# Mutating a minibinder against a ribosome hibernation promoting factor

The target is a ribosome hibernation promoting factor from unclassified Candidatus Dadabacteria.

Target sequence: MNIELIGKGIDVSEDLKSYVEHKLSTFEQHLREVGEGEVEVVVTLNVEKHRQRHRVDIDVYLKTPGGGALHAWEESNDIYMSLEFALDDIEKQLNRLKERRLERRKEIAREKTKSHNEEVSSSPLELVVEEKFPILKPISVEEALMVLQDEGRFFLPFRNAETGEISVIYRKKSGKYGLVSS

Starting binder sequence: GNYFPPPGGWTLEQMVEAMRDAVDELAEQAPEVERREGLRFFKGMADQIPQDDDPALQELRRRLDRLLRQ

Computed backbone of the complex, before any changes:
């Protein structure tokens, strides 16, 4: 794995360089499960100090016909947070690539059917949607996002612990997520 | 980025707009079973909104009905 680290508006300290390399070394093990051949990773750190905006772009170049290149970016007020979020975005893209390859291999013998809701509640809200919430307790938006990603779902209804309202987190084709709140 | 609710909660306009976006994303990307499950959930939400005269809400309800009949 070849790693290139580019800093714009920031000096890349040895501590920051070591942190990025450490995170990518753990990520390299994940790449062995999904990709083939040599991997090039370009991490661009762009800091606009006057706006307290720290952007991380990660480009992953895979040497496979189906994988090509992956790209993710995140922006926050903390460079380490942006890095963590961008790496998570790349990992989810890798998981999707792995699932597409597995689908092609299993088309002959595999059929995984989603189970149906077996119970309908009499409450007005539950009657209208005929399905149980995957998680009964209130959770934060961040927890709901983690569940959506871990289960590979496209939408997840939940009760928001921060507002008490019914909410839905959903996937966008951009690779980002949206929130609907009531 | 972090997700935070707007101060004072969501307006009808914000809620309907967000539901329309979510419906369109599901229709374009989700597998059929999950797409139908999500569309039914959003239909339930839209039907519980009491402002029946709002044009954007009416359009959203008609779009959901159309998509659910497919």

All structures and outcomes here are computed predictions, and none has been tested in the laboratory.

## Leucine in place of Tyr3, proline in place of Trp10, leucine in place of Phe42

These binder mutations are together predicted to improve binding, and the variant becomes the template for further changes. The pose shifts as the large aromatic rings go. Loop position 3 releases the target's Val141, and position 10 keeps target Ser181 but loses Leu179. In helix 2, Leu42 leaves the target's Val168 and Val180 for Phe155, while binder Met19 and Phe41 reach target Val180 and Ile166, respectively. Smaller side chains may let the helices settle better, though no mutation can be credited alone.

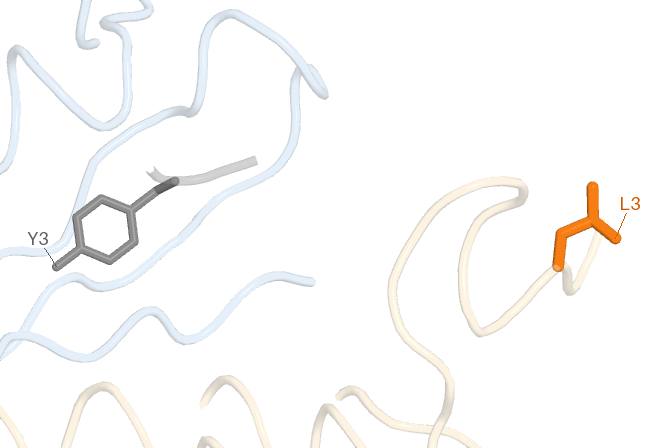
Leucine (orange) in place of Tyr3 (gray), with no target residue, blue in these close-ups, near enough to appear. The close-ups each come from a single predicted structure, whose polar contacts are dashed; only those that persist from model to model count as bonds in the text.

## Leucine in place of Asp21, tryptophan in place of Leu26, glutamate in place of Arg69

This variant is far inferior by the score and has no reliable pose. In the template, Asp21 on helix 1 hydrogen-bonds to the target's Tyr170 and forms a salt bridge with its Lys172; leucine can do neither. Tryptophan may also be too bulky where Leu26 meets target Phe155. Arg69, on helix 3, has no lasting contact to lose.

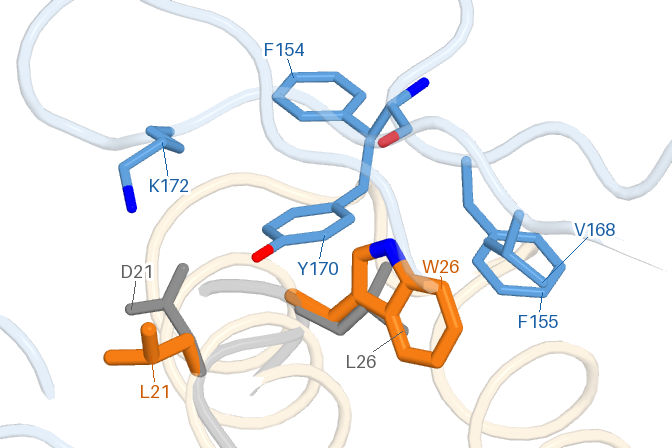
Leucine in place of Asp21 and tryptophan in place of Leu26, with target Phe154, Phe155, Tyr170 and Lys172.

## Proline in place of Glu25, isoleucine in place of Met45

The pair is predicted to impair binding severely, leaving the binder's placement uncertain. Glu25 lies against the target's Tyr170 and Lys172 and hydrogen-bonds to the backbone of Lys173, whereas Met45 only grazes the target. Proline lacks the amide hydrogen that a helix needs, so distortion of helix 1 is a plausible cause.

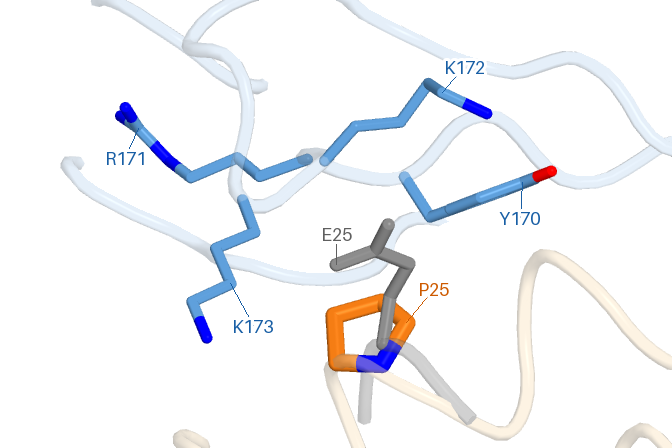
Proline in place of Glu25, with target residues Tyr170 to Lys173.

## Valine in place of Phe41, threonine in place of Arg63

By the score, this variant is inferior. Phe41 reaches from helix 2 across the target's Lys132, Phe133, Phe155, Pro157, Ile166 and Val168. Valine retains only Phe155 and Pro157, and in the shifted pose binder Leu42 also leaves Phe155. Position 63 has no steady contact in either design, so the likelier explanation is that valine underfills this largely hydrophobic patch.

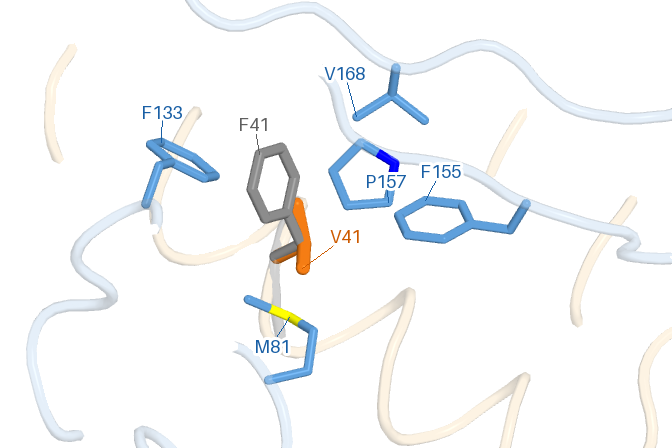
Valine in place of Phe41, with target Phe133, Phe155, Pro157 and Val168.

## Glycine in place of Ala22, methionine in place of Glu28

Predicted binding is greatly impaired, and no dependable pose emerges. Both positions lie on helix 1. Glycine removes the methyl group that rests on the target's Tyr170 and tends to loosen a helix, while neutral methionine cannot keep the salt bridge to target Lys173. Either loss could be responsible.

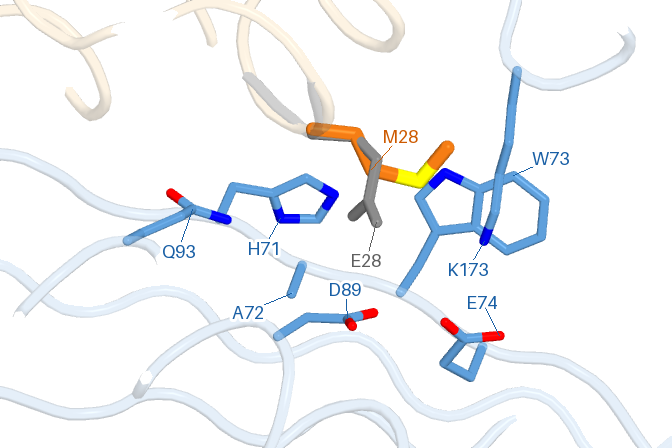
Methionine in place of Glu28, with target Lys173 and nearby His71, Trp73 and Glu74.

## Glutamine in place of Ala22, tyrosine in place of Ala27, lysine in place of Glu32

The variant is far inferior by the score, with no trustworthy placement. Of the replaced residues, only Ala22 is in steady contact, against the target's Tyr170. Glutamine may crowd that ring. Considered alongside the glycine variant, this suggests that alanine is a good size here, although both variants carry other mutations.

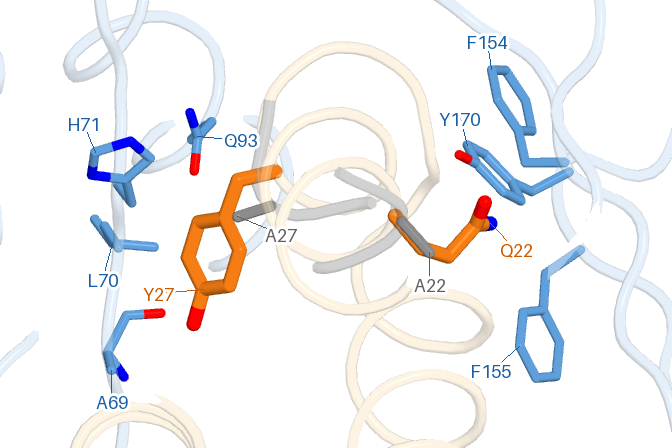
Glutamine in place of Ala22 and tyrosine in place of Ala27, with target His71, Phe154, Phe155 and Tyr170.

## Valine in place of Pro6, asparagine in place of Asp21, valine in place of Ala27

This combination is predicted to impair binding sharply, and the pose becomes unreliable. Pro6 stiffens the binder's opening loop and touches the target's Ser182; Ala27 makes no stable contact. Asparagine keeps the shape of Asp21 and can still hydrogen-bond, but has no charge to pair with target Lys172. As with leucine at this position, the missing carboxylate is a reasonable suspect.

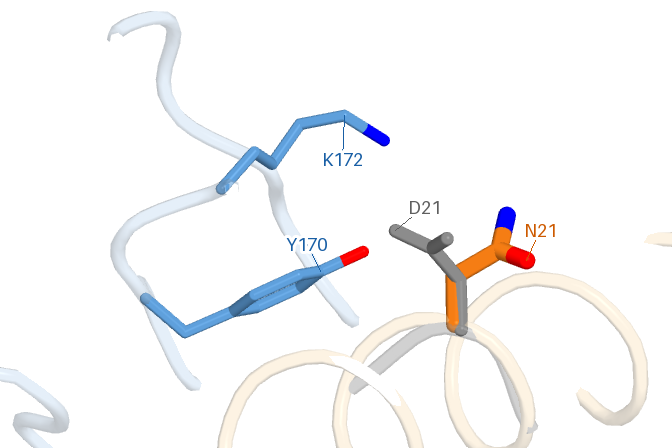
Asparagine in place of Asp21, with target Tyr170 and Lys172.

## Arginine in place of Met15, asparagine in place of Glu25, phenylalanine in place of Glu37

Superior by the score, this variant becomes the template. Met15 lies against the target's Ser181 and Ser182, whereas arginine hydrogen-bonds to the backbone of Ser182, the end of the chain. Asn25 gives up target Tyr170 but preserves the Lys172 contact and the bond to the Lys173 backbone, so position 25 evidently needs no charge.

Phenylalanine replaces a glutamate with no steady partner and settles on the target's Phe155 and Pro157, plausibly extending the hydrophobic interface. The pose shifts, and binder Arg36 gains a salt bridge with target Asp15. The individual contributions cannot be separated.

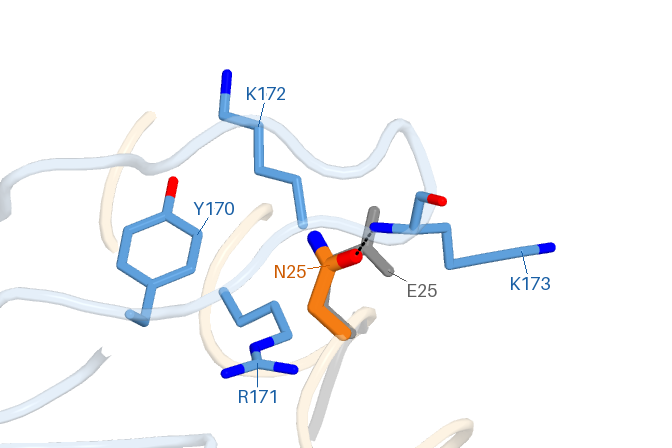
Asparagine in place of Glu25, with target residues Tyr170 to Lys173.

## Tyrosine in place of Phe4, glutamate in place of Phe37

Predicted binding is about unchanged, and the template stays. The new hydroxyl lets the previously unengaged position 4 hydrogen-bond to the target's Glu142. Glu37 abandons target Phe155 and Pro157 for Ser76, Met81 and the backbone of Asn77. As the pose moves, binder Leu3 reaches target Tyr177 and Gly178, but the Arg36 salt bridge breaks. Gains and losses may cancel.

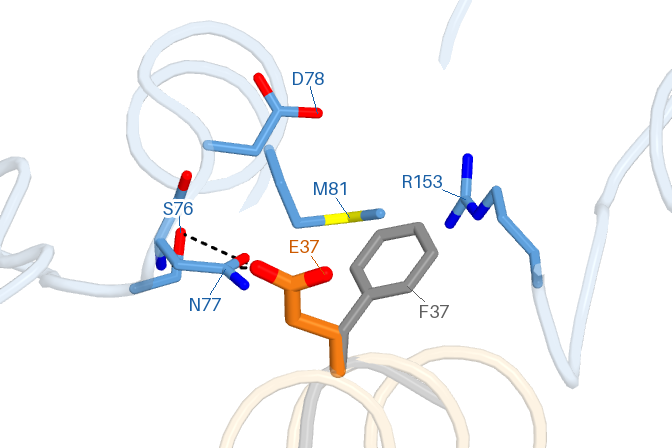
Glutamate in place of Phe37, with target Ser76, Asn77, Asp78 and Met81.

## Glutamine in place of Arg15, aspartate in place of Met19

These helix 1 mutations are predicted to impair binding heavily, and the binder finds no well-defined position. Glutamine is shorter than arginine and may not reach the target's Ser182 backbone. Aspartate puts a charge where Met19 covers target Val180. Burying a carboxylate against a nonpolar side chain is costly, which makes this the more probable cause.

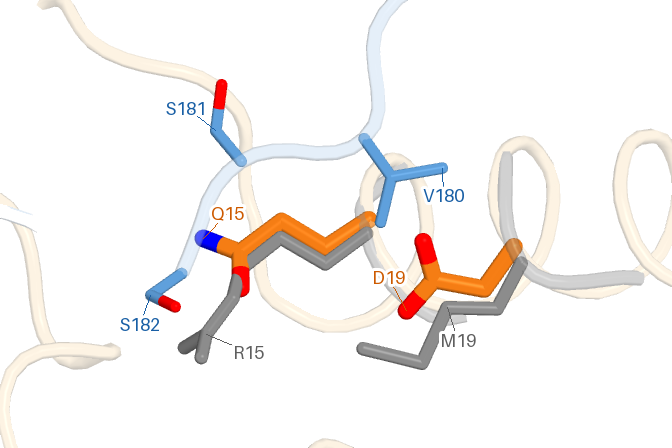
Glutamine in place of Arg15 and aspartate in place of Met19, with target Val180, Ser181 and Ser182.

## Asparagine in place of Gln29, serine in place of Val33

The result is inferior by the score. Asn29 still touches the target's Phe154 and Lys173 but, being a methylene shorter, loses the hydrogen bond to the Arg171 backbone. Serine on helix 2 gives up the valine's contact with target Tyr19, and the shifted pose lacks the salt bridge from binder Arg36 to target Asp15.

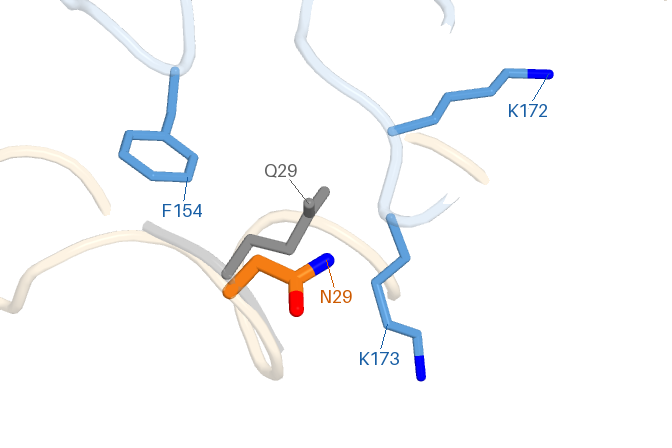
Asparagine in place of Gln29, with target Phe154, Lys172 and Lys173.

## Phenylalanine in place of Leu26, glutamine in place of Glu34, tyrosine in place of Leu42

Far inferior by the score, this variant has no credible pose. Both leucines rest on the target's Phe155, and larger rings at both sites may overcrowd it. Glu34 lies along target Arg153 and Phe154 and hydrogen-bonds to the backbone of Phe154 and Phe155. Glutamine trades an accepting oxygen for a donating amide group, which could disrupt that arrangement.

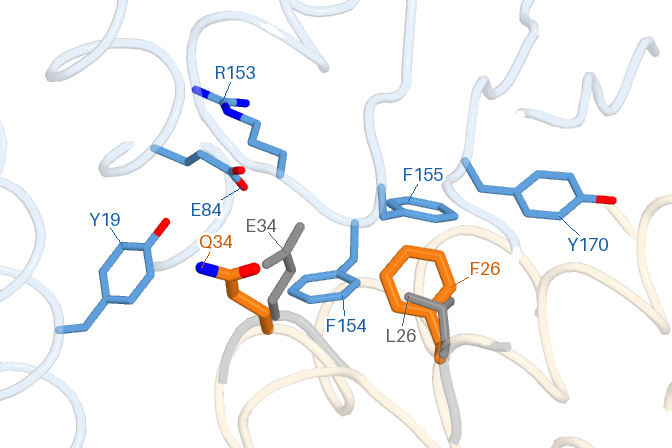
Phenylalanine in place of Leu26 and glutamine in place of Glu34, with target Arg153, Phe154, Phe155 and Tyr170.

## Histidine in place of Phe4, glutamine in place of Val33

The pair is predicted to improve binding and is carried forward as the template. Direct contacts explain little: His4 only brushes the target's Glu142, Glu162 and Leu179, and Gln33 has no steady partner. The gain may come from the shifted pose, in which binder Leu3 meets target Tyr177 and Gly178, and binder Pro10 meets Ser182.

The Tyr19 contact and the Arg36 salt bridge disappear, just as with serine at position 33. Neither seems essential, which points toward Asn29 as the problem in that earlier variant.

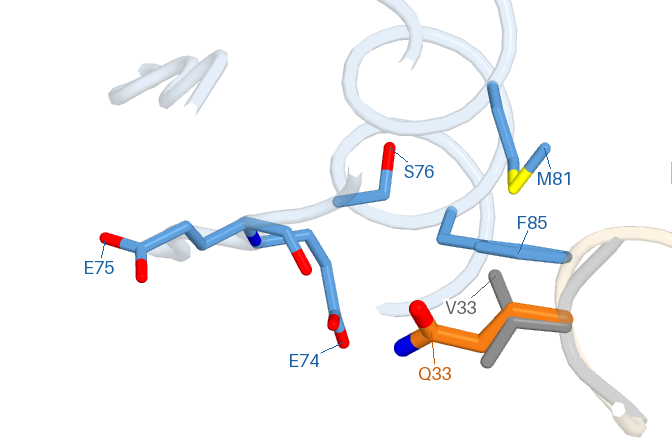
Glutamine in place of Val33, with target Glu74, Ser76, Met81 and Phe85.

## Valine in place of Ala27, glutamine in place of Glu59

The variant is roughly equivalent by the score, so the template is retained. The pose moves, but neither position steadily contacts the target before or after. Since Val27 is tolerated here, the earlier setback involving it more likely arose from Val6 or Asn21, although the template has since changed.

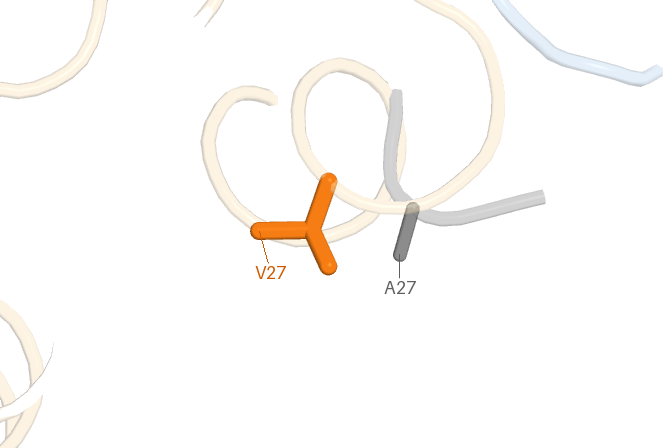
Valine in place of Ala27, with no target residue close enough to be shown.

## Valine in place of Ala18, methionine in place of Phe37

Together these mutations are predicted to impair binding. Val18 touches the target's Val180, as alanine does. Met37 only skims target Phe155 and loses Pro157, apparently without the alternative partners that glutamate finds. The pose shifts, drawing binder Leu3 off target Gly178 and binder Pro10 off Ser181 and Ser182. Either the added bulk at position 18 or the missing ring could be the cause.

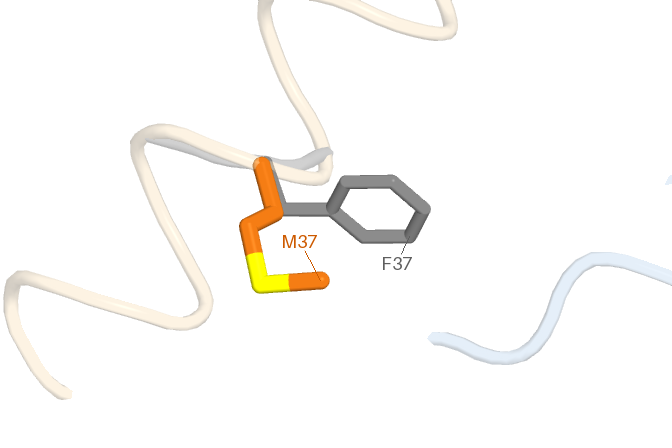
Methionine in place of Phe37, with no target residue within the view.

## The resulting design and the target's preferences

The best design is the template bearing His4 and Gln33, which also carries Leu3, Pro10, Arg15, Asn25, Phe37 and Leu42. It is far superior to the starting binder by the score, and its interface is predicted with confidence.

Final binder sequence: GNLHPPPGGPTLEQRVEAMRDAVDNLAEQAPEQERRFGLRFLKGMADQIPQDDDPALQELRRRLDRLLRQ

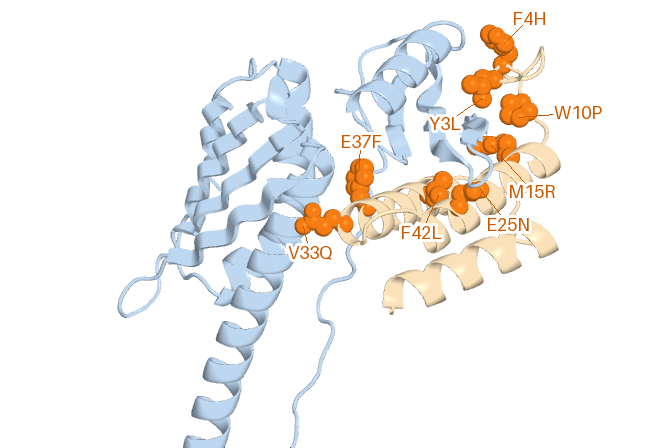
The final complex, with the target in pale blue, the binder in pale orange and the side chains that differ from the start as orange spheres.

Because mutations come in groups, preferences at single positions remain inferences. The predictions favor hydrophobic cover over the target's Phe155, Pro157, Ile166 and Val168. The binder supplies it through a large ring at position 41, leucines at 26 and 42, and phenylalanine at 37, where some variation seems possible. Target Val180 suits nonpolar neighbors such as binder Ala18 and Met45, while binder Leu3, Pro10 and Arg15 hold the margins near target Tyr177 and Ser182.

Along the target's Tyr170 to Lys173, the predictions favor an intact helix 1, with a small alanine at 22 and carboxylates at 21 and 28 to meet the lysines. Polar side chains of suitable reach, namely binder Asn25, Gln29 and Glu34, bond to the target backbone at Lys173, at Arg171 and at Phe154 and Phe155, respectively.

On these predictions, the changes to avoid are proline or glycine within the contacting part of helix 1, neutralizing the binder's interface acids, shortening Gln29 or Phe41, bulky residues at 22 or 26, and a charge against the target's Val180.